# Shaping a nanobody against a Sphingomonas EthD domain

The target, an EthD domain-containing protein from Sphingomonas: MTIAFAVPRGRTAGNLAPPPPFEQRIVPPAAPGRGQIMVKFTILLKRKPSLTHDQFVEHHRNIHADLFMSVAVVKATVRRYVQQHALPVELPGMPPVKYDGVTELWFDDVEALERCFSDSEYLQRIRPDEESFLDLHGCDFIVSRENVVKA

The starting binder, a 126-residue nanobody: EVQLVESGGGLVQAGDSLRLSCTASGRDSGFLIMAWFRQAPGKEREFVSVINRFFWSTDYADSVRGRFSISADSAKNTVYLQMNSLKPEDTAVYYCAVSSSLRSKGYPRESRYQHWGQGTQVTVSS

This is the structural model for those sequences.
């Protein structure tokens, strides 16, 4: 019985009462694997044309990450957050890199993803920062489930 | 409670431009899907345009595509409808509507939207 998931969903449709408090309120990390219904939101990031790649990385890593993690709905819904930043590496035959980075976010389900990104604090605080350093129309998005082949 | 306030309607000449605004306020007013509908006298309310603020994407009814442009200002929680090359058949009450669900398409359907503004009149004289 997981700490955060001690209450199965049953007959109380629409009642979203939180699970009972636990002594430490510890939610086990979501582990990838069979039977897990985690969803992953992947964002392929393109920087604003006015920024260099290094300026983008500095902002994303140091300013945006702290802001993102400071918002209550993010703390409540995002189970894992990973940033990737493109390296200046050219391999033979590899096409030029199209993106500056990748954001990976893990949620319990699509409903949690929707709740995070439709939250008014998110939209008032985080979204304007995203608009300040990203070419929003150049970003691409995937909502997916992982299949871990080799850990 | 959610409140949607439209503004920017008025009387203009055919060929003119007009910009409508819709500002969402109140508890839980952060909506990802914001749309414009319109209702001409004696007609059913029809879809005009939608912006998906999650993916930064837009869509339009065929009758306005290329003439109207929808945009948003996230800091002001406001959506705009820029209406260019207005025609007398664009005469209608324009309504702002919002939804927080990304689960399915069907954005032209009124039943997808939980909250509606009171509307703003646009009149285009020939």
């Amino acid at each position: 019985m997981t700490i955060a998931f001690a209450v199965p969903r049953g007959r109380t449709a629409g009642n979203l009462a939180p699970p009972p408090p636990f002594e430490q309120r510890i939610v086990p990390p979501a582990a990838p694997g069979r039977g897990q219904i985690m969803v992953k939101f992947t964002i392929l990031l393109k920087r604003k044309p006015s920024l260099t790649h290094d300026q983008f990385v500095e902002h994303h890593r140091n300013i945006h990450a702290d802001l993102f993690m400071s918002v209550a709905v993010v703390k409540a819904t995002v189970r894992r957050y990973v940033q990737q930043h493109a390296l200046p590496v050219e391999l033979p035959g590899m096409p030029p890199v199209k993106y500056d980075g990748v954001t990976e976010l893990w949620f319990d389900d699509v409903e949690a993803l929707e709740r995070c990104f439709s939250d008014s604090e998110y939209l008032q605080r985080i979204r304007p920062d995203e608009e300040s350093f990203l070419d929003l129309h150049g970003c691409d998005f995937i909502v997916s489930r992982e299949n871990v082949v080799k850990a | 409670e959610v409140q949607l306030v439209e503004s920017g309607g008025g009387l203009v000449q055919a060929g003119d431009s007009l910009r409508l605004s819709c500002t969402a306020s109140g508890r839980d007013s952060g909506f990802l899907i914001m749309a414009w509908f319109r209702q001409a006298p004696g007609k059913e309310r029809e879809f005009v345009s939608v912006i998906n603020r999650f993916f930064w994407s837009t869509d339009y009814a065929d009758s306005v595509r290329g003439r109207f442009s929808i945009s948003a200002d996230s800091a002001k929680n406001t959506v705009y409808l820029q209406m260019n090359s207005l025609k007398p058949e664009d005469t209608a009450v324009y309504y702002c509507a919002v939804s927080s669900s990304l689960r399915s398409k069907g954005y032209p359907r009124e039943s997808r939207y939980q909250h509606w503004g009171q509307g703003t009149q646009v009149t285009v004289s020939s």

The site combines the target's strand residues Phe41, Phe141 and Val143 with helical residues between Leu113 and His137, among them Glu114, Phe117, Ser120, Leu123 and Arg127. Numbering runs sequentially along each chain, without an antibody scheme. Nothing here is measured: all structures and effects on binding are a model's predictions.

Each step is compared with the reference, the best design up to that point. Initially that is the starting nanobody, which the model cannot place reliably on the target.

## CDR2 and the target's phenylalanines

R53Q on the binder leaves predicted binding about level with the reference. Neither version has a dependable placement, so there are no contacts to interpret, and the starting design stays.

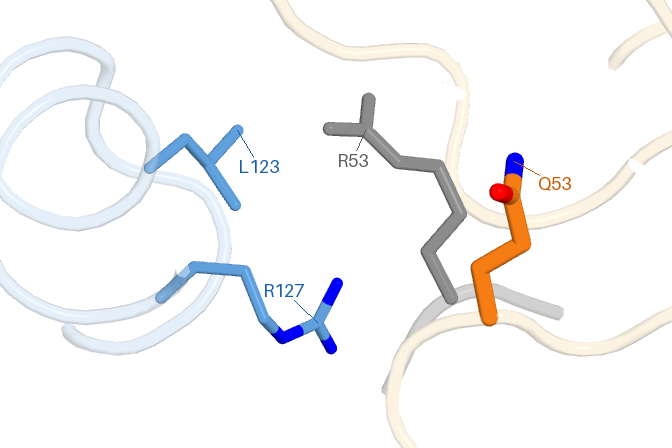
R53Q near target Leu123 and Arg127, with the old side chain gray, the new one orange and target residues blue. Dashes in these pictures mark polar contacts in a single prediction; the description keeps to bonds found in a majority of the models.

The binder with F54L is a stronger predicted hit and becomes the reference. The nanobody now settles into a defined position, with its Leu54 against target Phe41 and Phe117. Leucine is hydrophobic like phenylalanine but smaller and more flexible, which may let it fit between those rings.

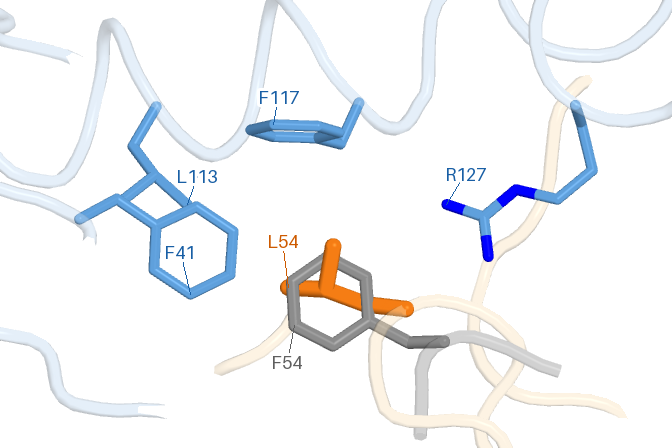
F54L with target Phe41, Leu113, Phe117 and Arg127.

By the model's reckoning, R53Q on this new background binds about as well as the reference, and it is not kept. Glutamine retains the backbone hydrogen bond to target Arg127 but loses arginine's contact with Leu123. As the binder moves, its framework Ser74 trades target Pro128 and Glu131 for a hydrogen bond to the Leu123 backbone, and its Trp56 leaves Glu130.

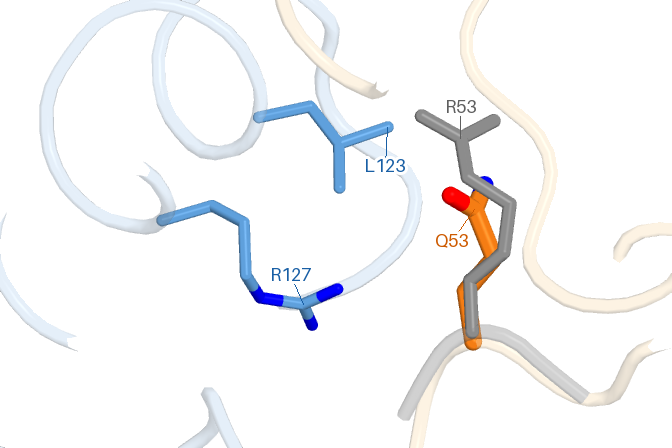
R53Q by target Leu123 and Arg127, with the old binder laid onto the new pose.

With L54A in place, the binder is expected to bind far worse. Its defined placement disappears, probably because a methyl group cannot fill the space leucine occupies against target Phe41 and Phe117.

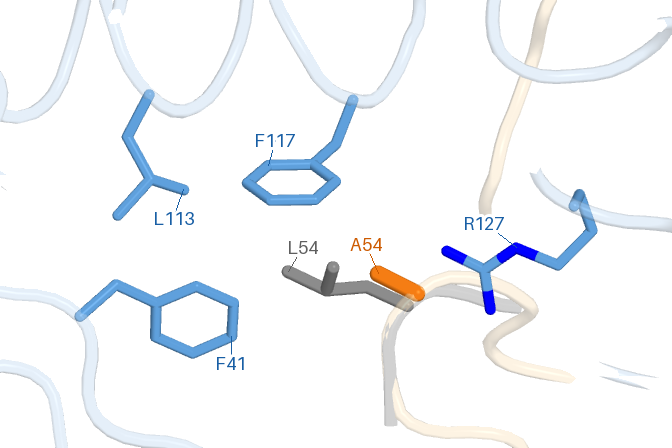
L54A laid onto the earlier pose, near target Phe41 and Phe117.

R53Q, W56V and G106N together raise predicted binding, and all three enter the reference. The binder's Trp56 lay across target Arg127, Glu130, Leu136, Cys139 and Phe141, with a backbone hydrogen bond to His137. Val56 covers a tighter patch of Leu136, His137 and Phe141. Gln53 keeps the backbone bond to Arg127, while position 106 remains without a lasting contact.

The binder also repositions, so its Phe55 reaches target Val143 and its Ser74 leaves Arg127, Pro128 and Glu131. A smaller residue at 56 may let CDR2 sit better against the strands, though this step cannot apportion the credit.

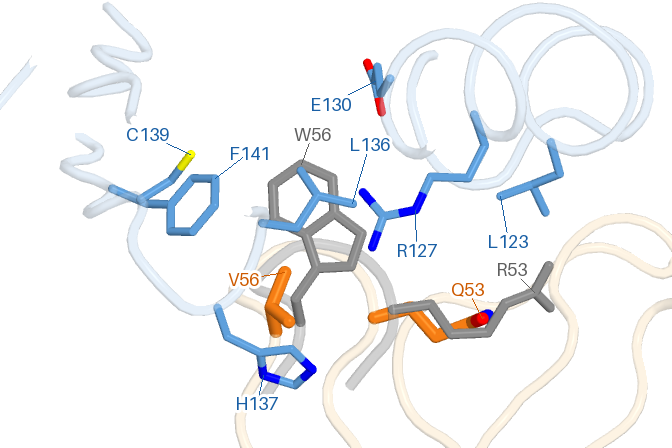
W56V and R53Q with target Arg127, Leu136, His137 and Phe141.

The binder with L54Y is a much weaker predicted hit, and the model can no longer place it. Tyrosine brings back an aromatic ring and adds a hydroxyl, likely too bulky and polar for leucine's spot beside target Phe41 and Phe117.

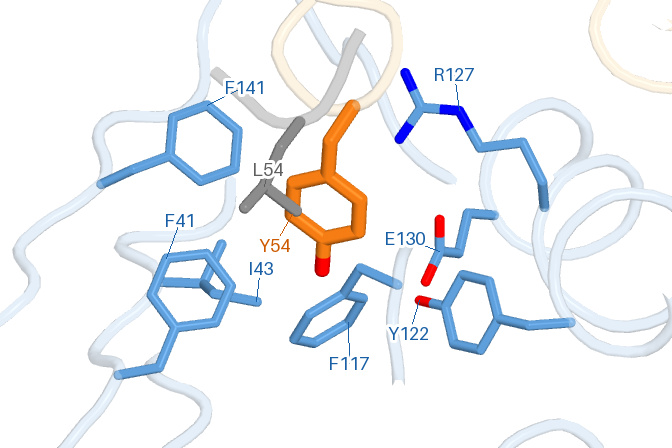
L54Y laid onto the earlier pose, among target Phe41, Phe117, Tyr122 and Phe141.

The model rates the L54Y, F55L and L102D variant a far weaker binder, again without a reliable placement. In the reference, binder Phe55 rests against target Phe41, Phe141 and Val143, and binder Leu102 lies against Glu114 and hydrogen-bonds to it through the backbone. Aspartate could repel that glutamate, but L54Y alone already gives this outcome, so the other replacements cannot be judged.

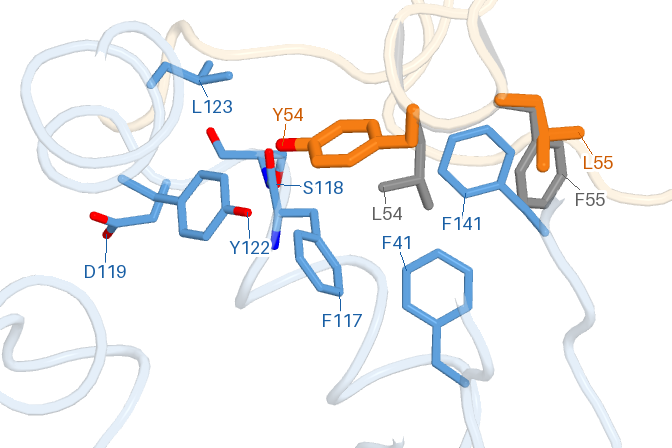
L54Y and F55L laid onto the earlier pose, near target Phe41, Phe117 and Phe141.

With Q53S, L54I and S101G in place, expected binding is far worse and the placement becomes uncertain. The reference's Gln53 bonds to target Arg127 through the backbone, and its Ser101 only grazes Glu114. Isoleucine branches closer to the backbone than leucine and may fit poorly against Phe41 and Phe117, although any of these replacements could contribute.

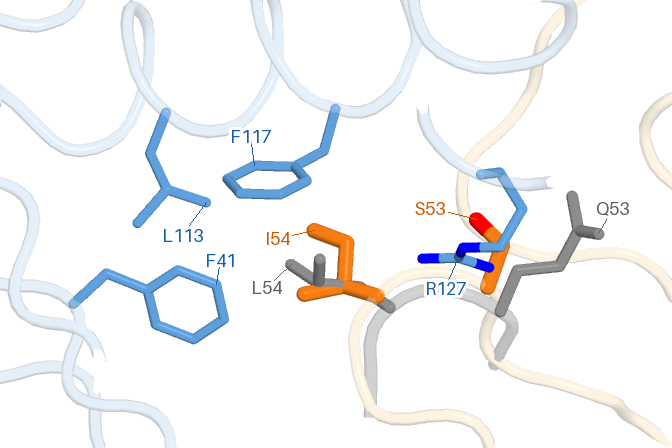
L54I and Q53S with target Phe41, Leu113, Phe117 and Arg127.

## The loops along the helices

S101F in the binder's CDR3 lowers predicted binding. Like the serine, the ring merely brushes target Glu114, so its bulk buys nothing. Meanwhile binder Phe55 loses target Val143 and binder Val56 loses Phe141, suggesting that the cost falls on CDR2.

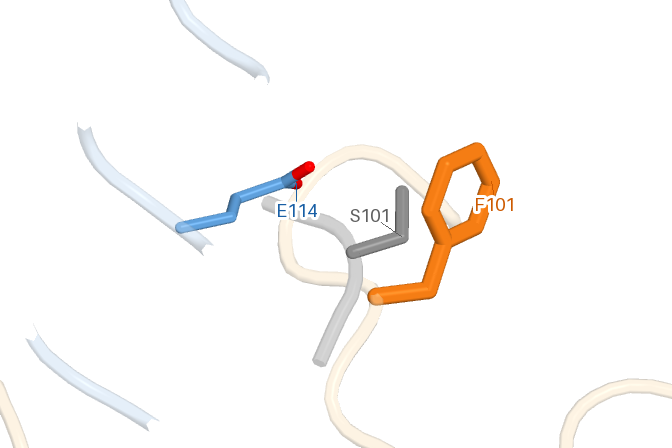
S101F beside target Glu114.

The binder with G30K, in CDR1, is a far weaker predicted hit and has no dependable placement. Its Gly30 skims target Ser118, Ser120 and Leu123, an approach that may leave no room for a long side chain.

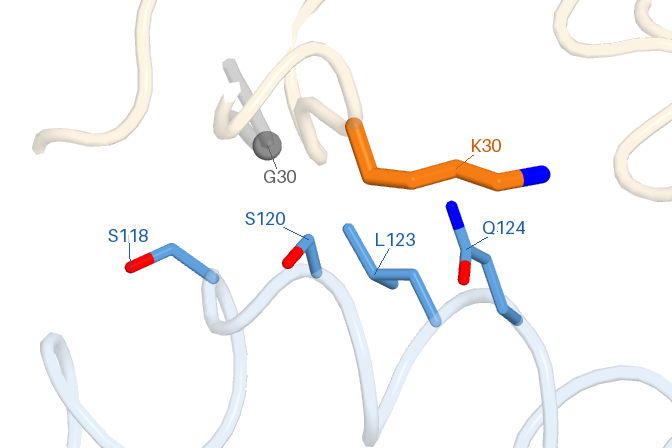
G30K with target Ser118, Ser120, Leu123 and Gln124.

By the model's reckoning, the L54M, S100E and S101N variant is a weaker binder. Met54 keeps target Phe117 and gains a backbone hydrogen bond to Arg127, but loses Phe41. The binder's Glu100 and Asn101 give up the serines' light contacts around Glu114.

In the altered placement, binder Leu32 moves from target Phe117 to Leu123, Phe55 exchanges Val143 for Phe117, and Val56 leaves Phe141. Binder Asp73 also nears the similarly charged target Glu131. Weaker contact with the strands may explain the decline, but no single replacement can be blamed.

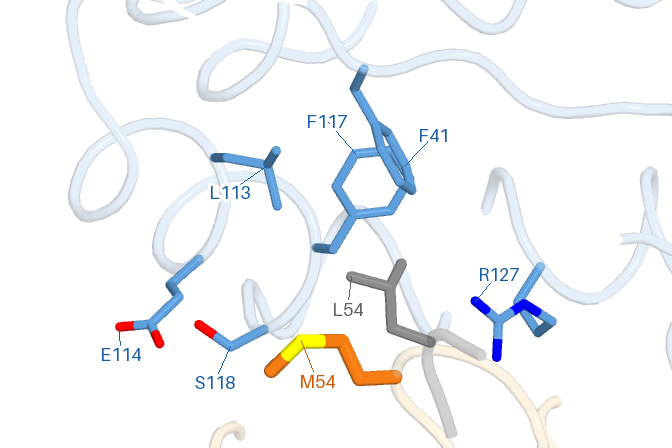
L54M with target Phe41, Glu114, Phe117 and Arg127.

With G30I in place, the binder is expected to bind far worse. Isoleucine does make firmer contact than glycine with target Ser120 and Leu123, but the binder is displaced, pulling its Phe55 off Val143 and its Val56 off Phe141. Together with the lysine result, this suggests that position 30 needs to stay tiny.

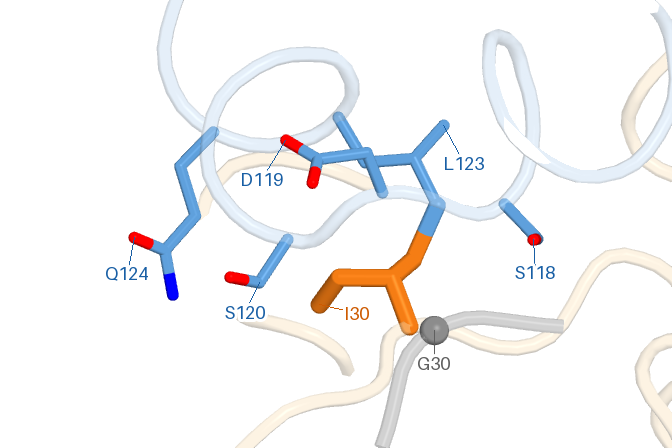
G30I with target Ser118, Ser120 and Leu123.

## The hydrophobic patch under CDR2

F55G on the binder sends predicted binding far below the reference. The ring spanned target Phe41, Phe141 and Val143, whereas glycine only skims Phe141. The binder moves and its Val56 loses Phe141 too, so the ring appears to anchor this part of the loop.

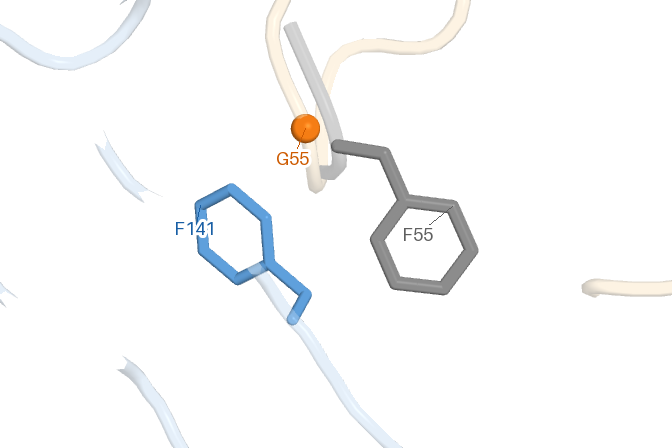
F55G by target Phe141, with the old binder laid onto the new pose.

The binder with L54R is a much weaker predicted hit and cannot be placed with confidence. Arginine would put a long, charged side chain between target Phe41 and Phe117, and the target's Arg127 nearby may make that charge still less welcome.

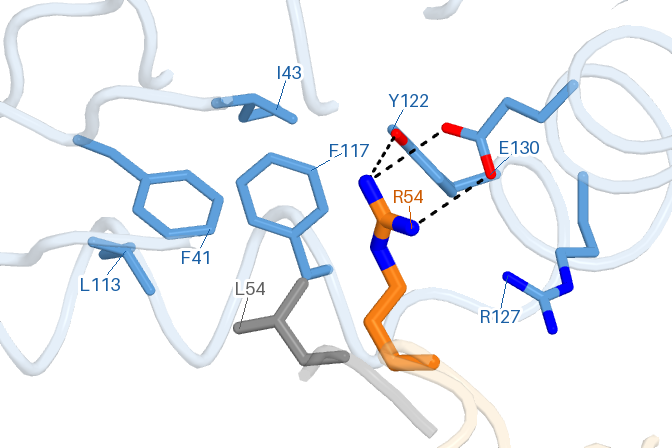
L54R among target Phe41, Phe117, Arg127 and Glu130.

## Behind the binding surface

The model makes the E110P variant a weaker binder. Neither residue at this CDR3 position has a lasting target contact, yet binder Val56 loses target Phe141 while binder Ser74 gains Arg127. Proline may constrain the loop, but the contacts do not establish a cause.

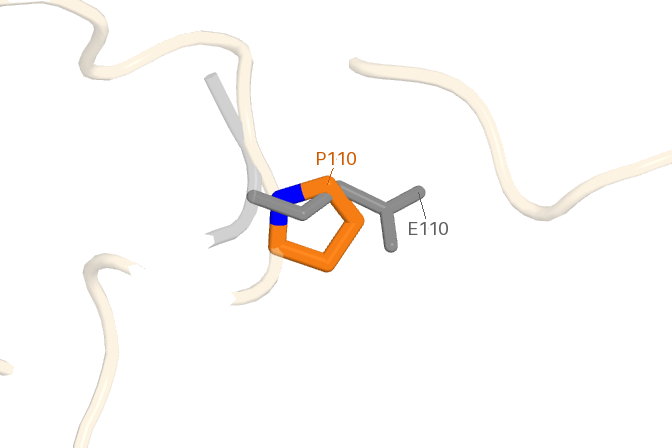
E110P, with no target residue close enough to draw.

With M34A in place, the binder is expected to bind better, and this becomes the reference. Neither methionine nor alanine engages the target. The binder nonetheless resettles: its Ser74 gains a hydrogen bond to the target's Leu123 backbone and a contact with Arg127, while its Arg103 leaves target Val110. Position 34 usually points into a nanobody's core, so shrinking it may adjust how the loops sit.

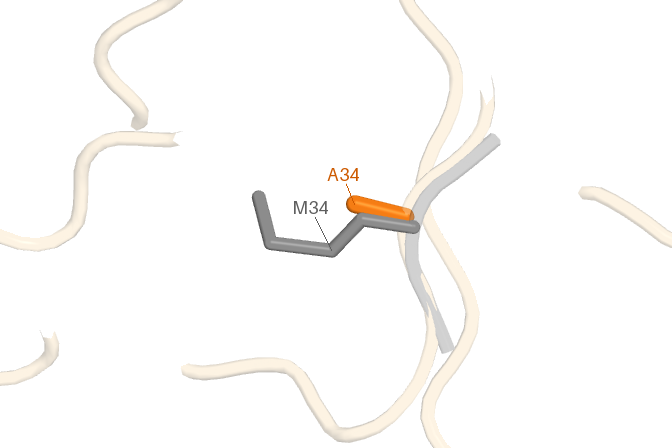
M34A, with no target residue near enough to show.

## Around Ser120 and Arg127

S29T, L32I and R103K together raise predicted binding, and all are carried forward. Binder Ser29 only brushed target Ser120, but Thr29 hydrogen-bonds to it through both backbone and side chain. With the binder repositioned, its Gly30 adds a backbone bond to the same serine. Ile32 keeps leucine's contacts with target Glu114, Phe117 and Ser118, while Lys103 gives up arginine's salt bridge to Glu114. The new bonds may outweigh that loss, though the replacements are not tested separately.

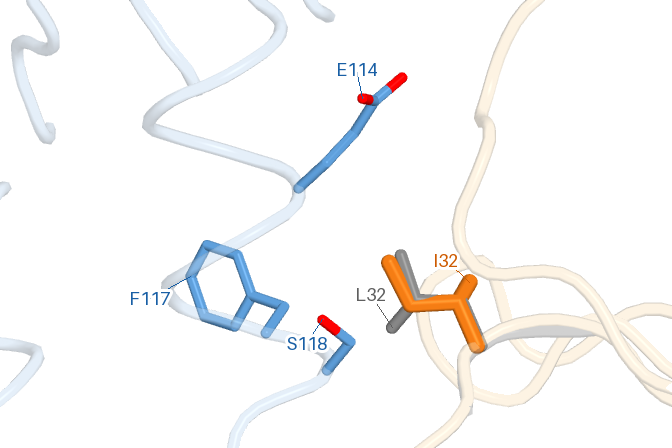
L32I with target Glu114, Phe117 and Ser118.

The binder with T29V, Q53L and L54S is a far weaker predicted hit, with no reliable placement. Valine lacks the hydroxyl that Thr29 offers target Ser120, leucine replaces the polar Gln53 beside Arg127, and serine puts a small polar group against Phe41 and Phe117. Given the alanine result, the change at 54 might be enough by itself.

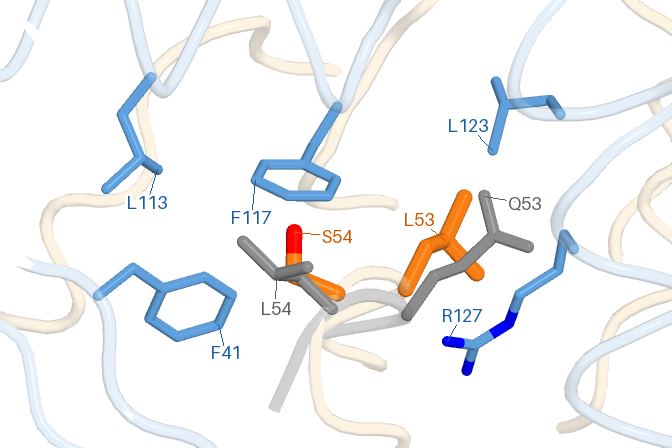
L54S and Q53L laid onto the earlier pose, near target Phe41, Phe117 and Arg127.

## The whole interface

The best design carries S29T, L32I, M34A, R53Q, F54L, W56V, R103K and G106N. It has a confidently modelled interface and is predicted to bind far better than the start.

Its sequence: EVQLVESGGGLVQAGDSLRLSCTASGRDTGFIIAAWFRQAPGKEREFVSVINQLFVSTDYADSVRGRFSISADSAKNTVYLQMNSLKPEDTAVYYCAVSSSLKSKNYPRESRYQHWGQGTQVTVSS

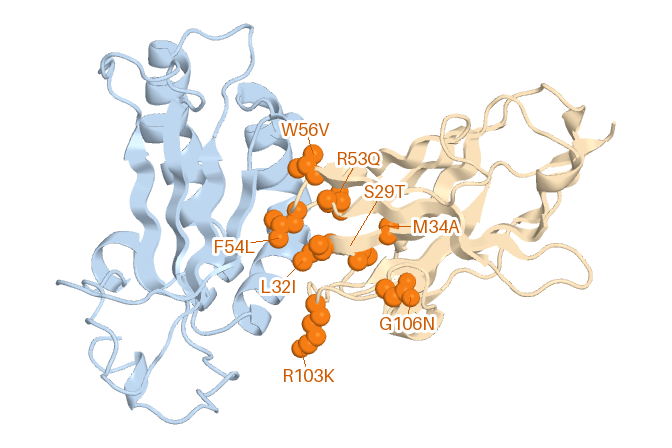
The final complex, with the target pale blue, the binder pale orange and changed side chains as orange spheres.

The predictions favor a closely fitted hydrophobic CDR2. Binder position 54 does best with leucine against target Phe41 and Phe117, and 55 suits a phenylalanine across Phe41, Phe141 and Val143. At 56, a compact valine serves against Leu136, His137 and Phe141. Position 53 contributes a backbone hydrogen bond to Arg127 with either arginine or glutamine.

Along the helices, the model favors binder Thr29 and Gly30 hydrogen-bonding to target Ser120, an aliphatic residue at 32 against Phe117, Leu102 at Glu114, and Ser74 beside Leu123 and Arg127. Behind these contacts, it prefers alanine to methionine at 34.

The predictions argue against tiny, aromatic or charged residues at binder position 54, glycine at 55, bulk at 30 or 101, and proline at 110. A new local contact is a poor bargain if it pulls CDR2 away from the target's Phe141 and Val143.